# Tuning a minibinder against Mediator subunit 21

The target, Mediator of RNA polymerase II transcription subunit 21: MADRLTQLQDCINQQAEHFCNSIGILQQFAPPSKFPNFDRSGSQTPQQQTQEDYVQLFTTLISRCAKDIDTLIESLPSEENSTESQLSSLRQLEQENQDAADRLDAIVRSGQELLEKVQLALSDIAQAQLDMQHLTKTAAGGTE

The starting binder, 86 residues long: DDDDDEIEELLYELISRLPELAPLILEFHSLMQLLIQMYKDSDDEDERAEIKEKFKEVKKNFDQAVKAVKEILQEIAELREIEDDD

Backbone model:
Amino acid sequence: MADRLTQLQDCINQQAEHFCNSIGILQQFAPPSKFPNFDRSGSQTPQQQTQEDYVQLFTTLISRCAKDIDTLIESLPSEENSTESQLSSLRQLEQENQDAADRLDAIVRSGQELLEKVQLALSDIAQAQLDMQHLTKTAAGGTE
Amino acid sequence: DDDDDEIEELLYELISRLPELAPLILEFHSLMQLLIQMYKDSDDEDERAEIKEKFKEVKKNFDQAVKAVKEILQEIAELREIEDDD
């Protein structure tokens, strides 16, 4: 039963490592002028494919680890240890969790505007591609 | 070209949001690790139940951070698909 707590610790560590690795790799492509040793000339195609492979891989690993963590939480064993009360530590943890949750909420809310811009751009591009396909089919003799 | 520049700018903005989430994910991770240790050290069933409940609260916030990262990754993949014209 201590094995399940160790497995839970391992899954949480693995999930955090996946995040840190994915963020570190993807961050190299975020700001255009912050990479003094970054070579942007002529190598974008392999980096783009690698970036998409990492996005897919990390999404899969993150989702699988989240499911494994849920399973382990529900199977936590009942074991006894000789420890004093931890109530003041739990109150401290609750405050730290709430502070972090408030910061997360602010980040998510500020990101909603960006998400809306991305969705609008995707919709506009898709509609323009459909309109060009219809125009090309209708004007089969007027290519230019 | 104009669409490619807009897509690339959006990609950089999306990727730039990931470092804002990393400190929060690490903080939730540290809280969960501490709660697991407290659960291991506890010999009182009522205390263990409270620790488990607090762990679920931290896990919920951790999952919301994970969801935010997954949404960013999905938008990156969608923009890359249009840029690559697959």

The site is long and mostly helical, and the binder's two helices run between two stretches of the target. One stretch presents L5, I12, F19 and L26, with I69 and I73 alongside. The other presents a greasy stripe from L90 through L104 to I125. Loop residues between L76 and L87 add a more polar patch.

Nothing here is measured in a lab: the structures are predicted, and each outcome is read from a computed assessment of the interface. All mutations are in the binder, and each design is built on the current lead, initially the starting sequence.

## 1. K40→R, E45→G, Q64→K

Compared with the current lead, the binder carrying K40→R, E45→G and Q64→K shows no change in predicted affinity. In helix 1, R40 keeps the lysine's contact with target L5, adds a salt bridge to D3 and hydrogen-bonds to T6 and Q9. In helix 2, K64 pairs with target D105, while G45 only grazes the loop. The new polar bonds may merely replace bonds to water. The lead stands.

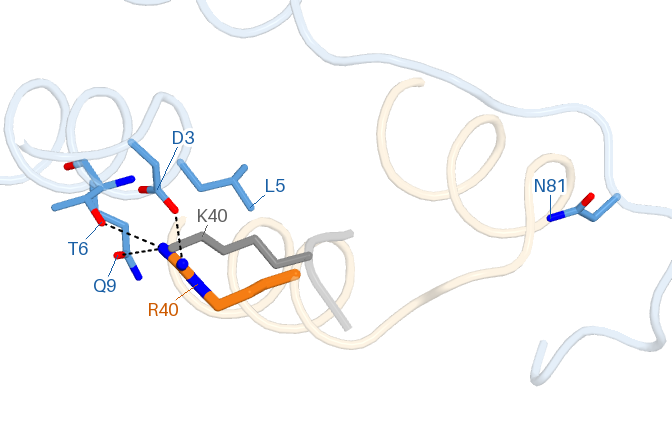
K40→R beside target D3, L5, T6 and Q9, with the old side chain gray, the new one orange and target residues blue. Dashes in these pictures mark polar contacts in a single prediction; a bond that most other predictions lack is treated as absent in the text.

## 2. K40→H, E75→T

The K40→H, E75→T variant seems, in the model, to bind about as strongly as the current lead. H40 still rests on target L5. T75, in helix 2, keeps target L115 and V118 but gives up the glutamate's hydrogen bond to Q119, which therefore looks dispensable. Neither mutation is kept.

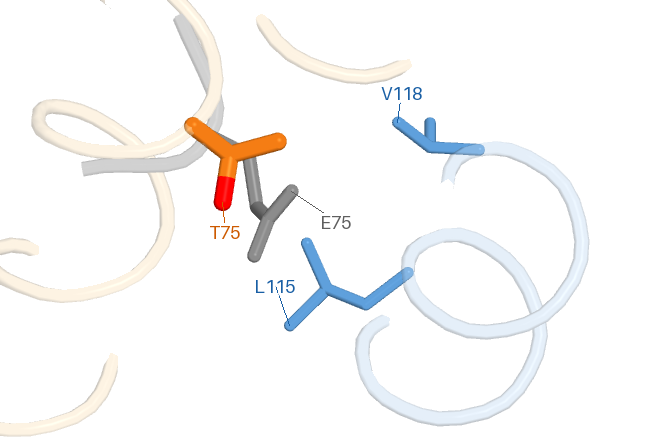
E75→T beside target L115 and V118, with the old binder laid onto the new pose.

## 3. I15→F, Q37→E, F62→S

With I15→F, Q37→E and F62→S, predicted binding moves upward. In helix 1, I15 touches only target Q27 and A30, whereas the broader phenylalanine also covers L26, F29 and P31 and makes a backbone hydrogen bond to Q27. E37 gains a hydrogen bond to target Q9. In helix 2, S62 largely withdraws from target Q15, which binder H29 now engages. Any of these could contribute, and all three mutations enter the new lead.

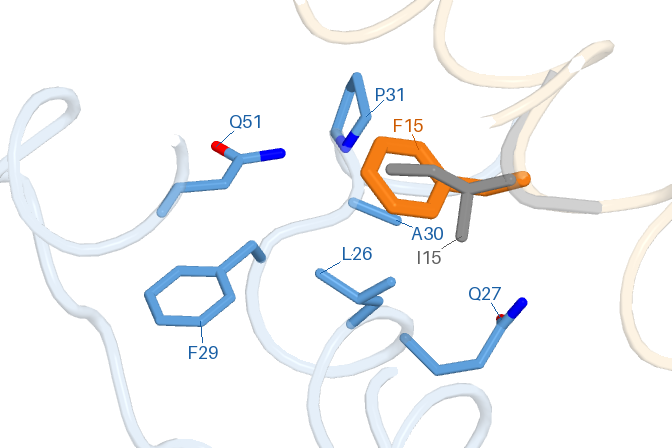
I15→F beside target L26, Q27, F29, A30 and P31.

## 4. Y12→E, F15→L

Carrying Y12→E and F15→L, the binder shows no change in computed affinity relative to the current lead. E12 loses the tyrosine's contact with target S33, and L15 keeps only target L26. The ring's wide footprint is apparently not essential, a reason to be wary of crediting it for design 3. The lead is unchanged.

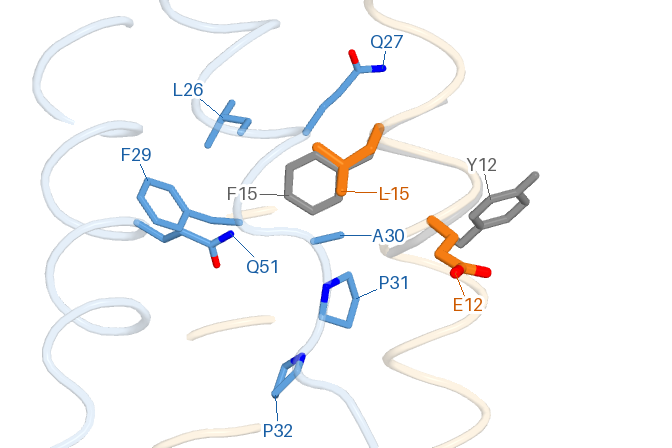
F15→L and Y12→E beside target L26, Q27, A30, P31 and P32.

## 5. I51→V, K59→R, E78→H

The I51→V, K59→R, E78→H variant is predicted to bind less strongly than the current lead. All three lie in helix 2. R59 reproduces the lysine's contacts, including the salt bridge to target D70. The shorter V51 hardly reaches target L90, and H78 leaves target L122. Thinner coverage of these leucines is a plausible cause, and the design is dropped.

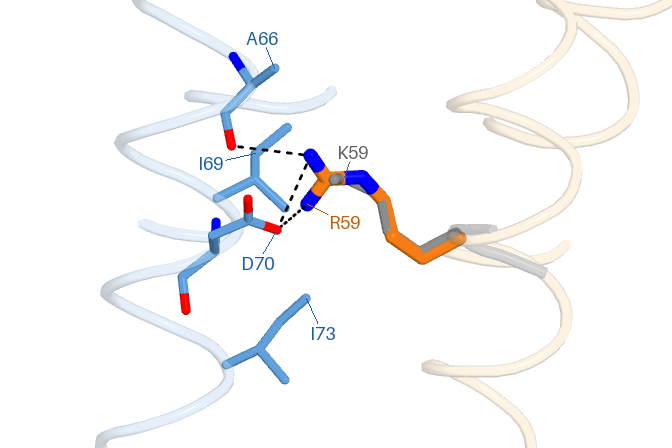
K59→R beside target A66, I69, D70 and I73.

## 6. L11→K, E47→Q

For L11→K with E47→Q, predicted binding heads downward. L11, in helix 1, sits against target P31, but lysine finds no lasting partner, and binder L14 also loses target V118. Q47, in helix 2, reaches target L87 where glutamate only brushes S85. Loosening around helix 1 may outweigh that addition. Both mutations are discarded.

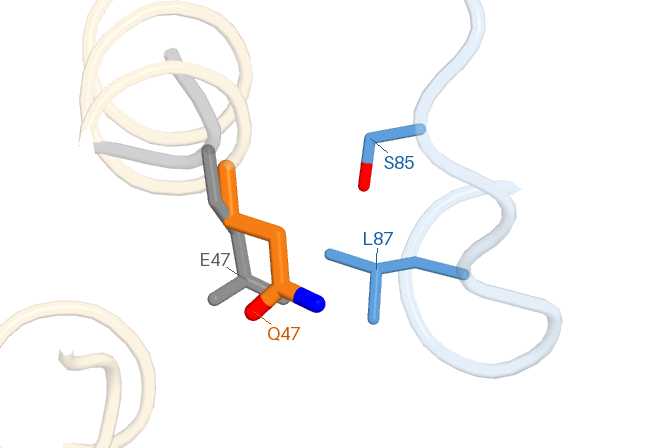
E47→Q beside target S85 and L87.

## 7. Y12→K, D86→N

Against the current lead, Y12→K with D86→N brings no change in expected affinity. K12 touches target S33 as the tyrosine does, and N86, at the binder's tip, gains a hydrogen bond to target Q129. A bond from a loose chain end may be worth little. The lead stays.

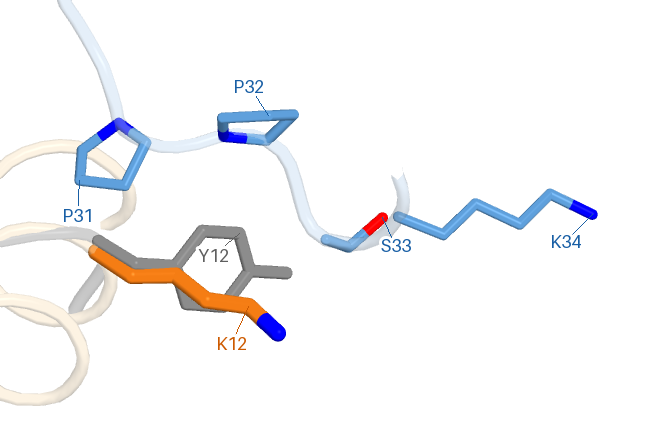
Y12→K beside target P31, P32, S33 and K34.

## 8. E47→F, V58→D

The E47→F, V58→D variant is predicted to bind far less strongly than the current lead and is rejected. The model cannot place it reliably, so there are no new contacts to interpret. In the lead, E47 skims target S85 and V58 lies against target N97. Burying an aspartate at 58 could be costly, but the bulky ring at 47 cannot be excluded.

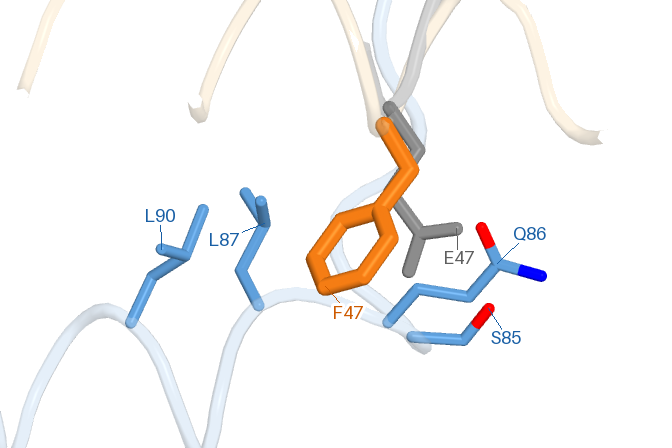
E47→F beside target S85, Q86, L87 and L90.

## 9. E6→G, F28→I, Y39→W

E6→G, F28→I and Y39→W together send predicted binding sharply downward. F28 spans target A100, A101 and L104, where small alanines leave room for a ring, and isoleucine scarcely reaches this patch. W39 retains target L5 and L76 but loses the tyrosine's hydrogen bond to the P77 backbone. G6 gives up only a faint contact with target A121, though glycine may weaken helix 1. The blame cannot be divided, and none is kept.

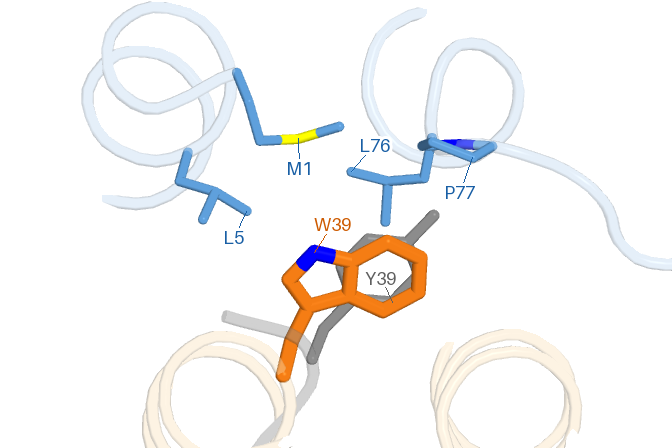
Y39→W beside target M1, L5, L76 and P77.

## 10. E45→T, E50→Y, V58→W

The binder with E45→T, E50→Y and V58→W shows no change in modelled affinity from the current lead. T45 removes a like-charge encounter with target E79. Y50 keeps target L90 and adds E84 and S85, while W58 extends from target N97 to L93 and E94. Meanwhile binder L35 and K54 lose target L93 and L90 respectively, so the larger rings may simply trade one contact for another. The lead holds.

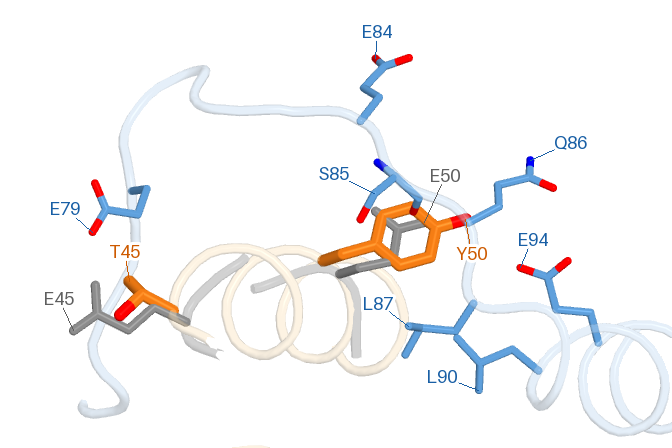
E50→Y and E45→T beside target E79, E84, S85 and L90.

## 11. L35→I, A65→D

The L35→I, A65→D variant is expected to bind much more weakly than the current lead, and it yields no trustworthy complex. In the lead, L35 meets target L93 and A65 meets target L104. Aspartate would press a charge against leucine, the likelier problem, although isoleucine's different branching could also fit poorly. The pair is dropped.

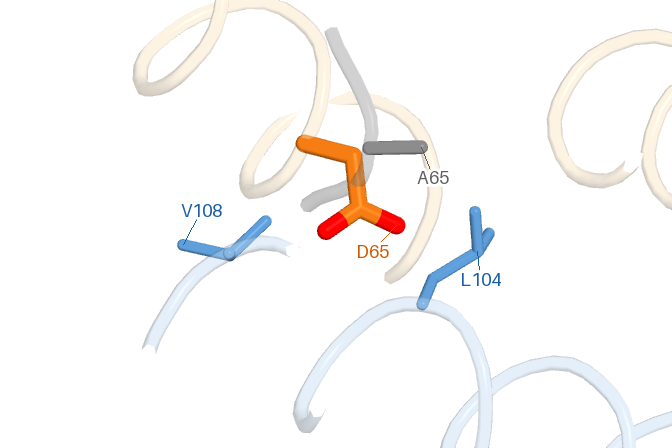
A65→D beside target L104 and V108.

## 12. E9→L, E13→R

With E9→L and E13→R, predicted binding stays level. Position 9 goes from a glancing contact with target K34 to nothing persistent. R13 keeps the glutamate's contact with target L114 but brings its positive charge near K117, perhaps tolerated because long side chains can turn toward water. Neither is carried forward.

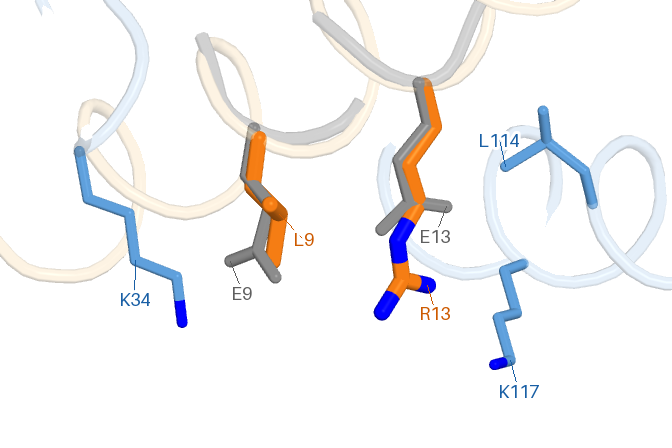
E13→R and E9→L beside target K34, L114 and K117.

## 13. K40→R, L79→F

Relative to the current lead, the binder carrying K40→R and L79→F shows no change in predicted affinity. R40 again adds a salt bridge to target D3, with no evident payoff. F79, in helix 2, keeps target L122 but loses V118, which binder L11 picks up. The lead remains.

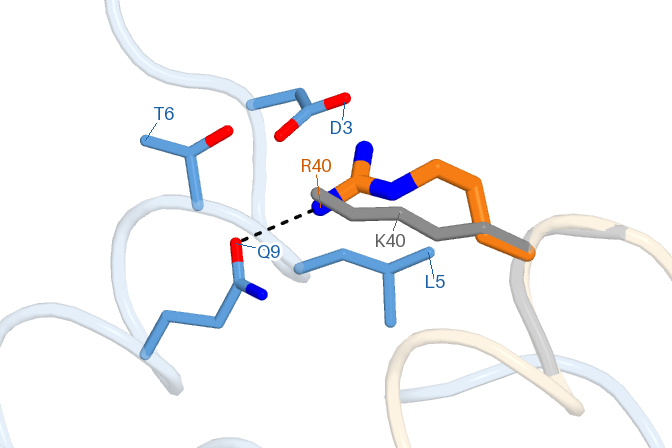
K40→R beside target D3, L5, T6 and Q9.

## 14. L21→E, M32→T

In the model, the L21→E, M32→T variant appears to bind less strongly than the current lead. These helix 1 positions still touch target I107 and I12 respectively, but now offer polar groups to hydrophobic partners. Binder H29 also shifts from target Q15 to N13. A poorer chemical match probably explains the loss, and the design is set aside.

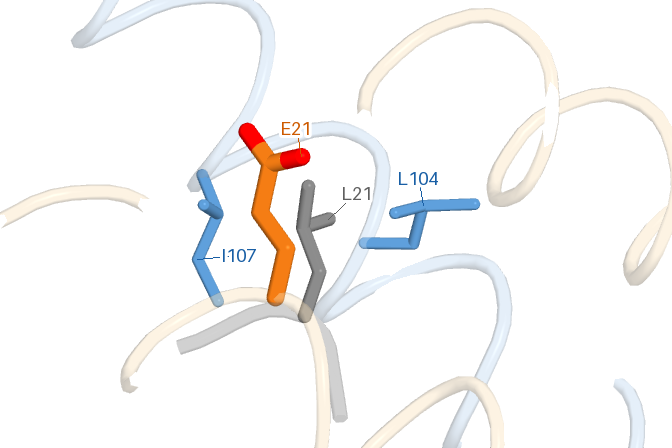
L21→E beside target L104 and I107.

## 15. F15→S, P19→M

F15→S with P19→M leaves predicted binding where it is. S15 loses all the ring's stable contacts, and M19 only brushes target I23 and Q27, where proline sits firmly against Q27. Binder I76 picks up target L26, but the contacts do not really explain why so much loss is tolerated. The lead keeps F15 and P19.

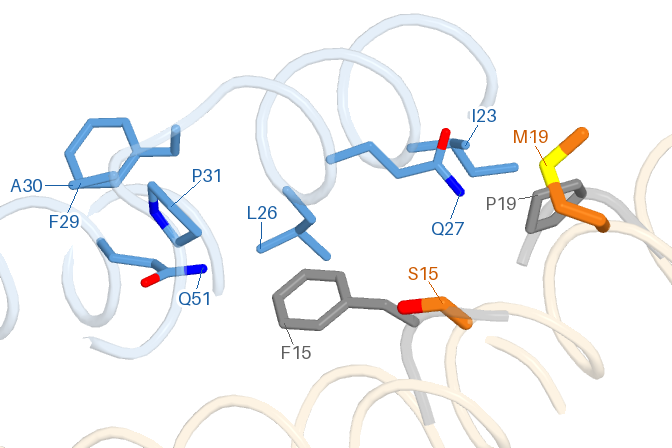
F15→S and P19→M beside target I23, L26, Q27, A30 and P31.

## 16. K52→G, L73→R

The binder carrying K52→G and L73→R shows a loss of computed affinity against the current lead. K52 hydrogen-bonds to the backbone of target I73 and L76; glycine loses these bonds and may destabilize helix 2. R73 makes firmer contact with target V55 than leucine does, but brings a charge to a hydrophobic neighbor. Either could hurt, and neither is kept.

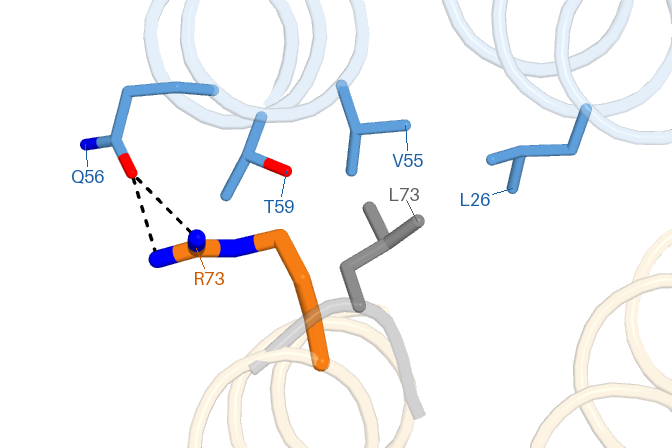
L73→R beside target L26, V55, Q56 and T59.

## 17. E47→N, E50→S

The E47→N, E50→S variant is predicted to bind more strongly than the current lead. E47 only skims target S85, whereas N47 hydrogen-bonds to it and touches L87. S50 trades the glutamate's contact with target L90 for hydrogen bonds to the backbone of T83 and S85. Short, neutral polar side chains plausibly suit this loop, which carries the acidic E79 and E84. The pair enters the new lead, with the credit shared.

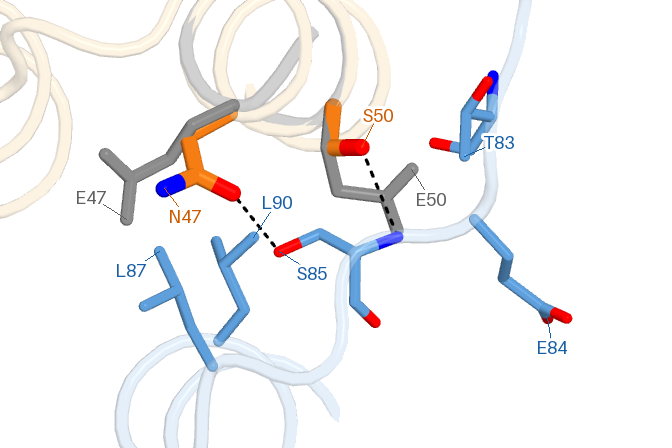
E50→S and E47→N beside target T83, E84, S85, L87 and L90.

## 18. F15→A, I36→V, L73→P

With F15→A, I36→V and L73→P, predicted binding falls steeply. A15 retains just a trace of contact with target A30, V36 keeps target L5, L8 and Q9, and P73 still meets target V55. Since design 15 tolerates losing the ring, the main suspect is proline, which lacks the backbone NH that helix 2 needs. This is not isolated, and all three are rejected.

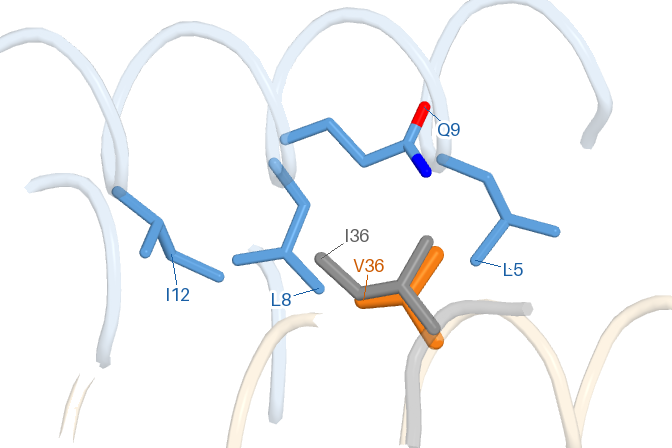
I36→V beside target L5, L8, Q9 and I12.

## The final binder

Design 17 is the best overall, carrying I15→F, Q37→E, E47→N, E50→S and F62→S. Its interface is confidently modelled, and its predicted binding is far better than the start's.

Final sequence: DDDDDEIEELLYELFSRLPELAPLILEFHSLMQLLIEMYKDSDDEDNRASIKEKFKEVKKNSDQAVKAVKEILQEIAELREIEDDD

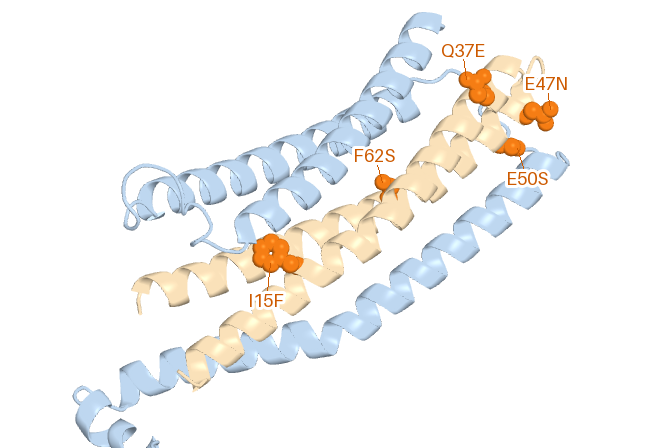
The final complex, with the target pale blue, the binder pale orange and side chains that differ from the start as orange spheres.

## What this target wants

Because mutations always come in groups, advice on single positions is inference. The predictions favor a hydrophobic spine: binder L21 against target I107, F28 over A100, M32 against I12, L35 against L93, I51 against L90 and a small A65 against L104. They also favor keeping binder L11, and an uncharged side chain at 58, where valine and tryptophan both serve.

The favored polar contacts reach for the target's loop and nearby backbone: tyrosine at binder position 39, lysine at 52, and short, neutral hydrogen-bonding residues at 47 and 50. Binder positions 12, 13, 15, 40 and 75 look more forgiving, and extra salt bridges from 40 or 64 bring no predicted gain.

The predictions argue against putting charges on hydrophobic patches, shrinking the spine's side chains, or introducing glycine or proline at helical positions such as binder 52 and 73.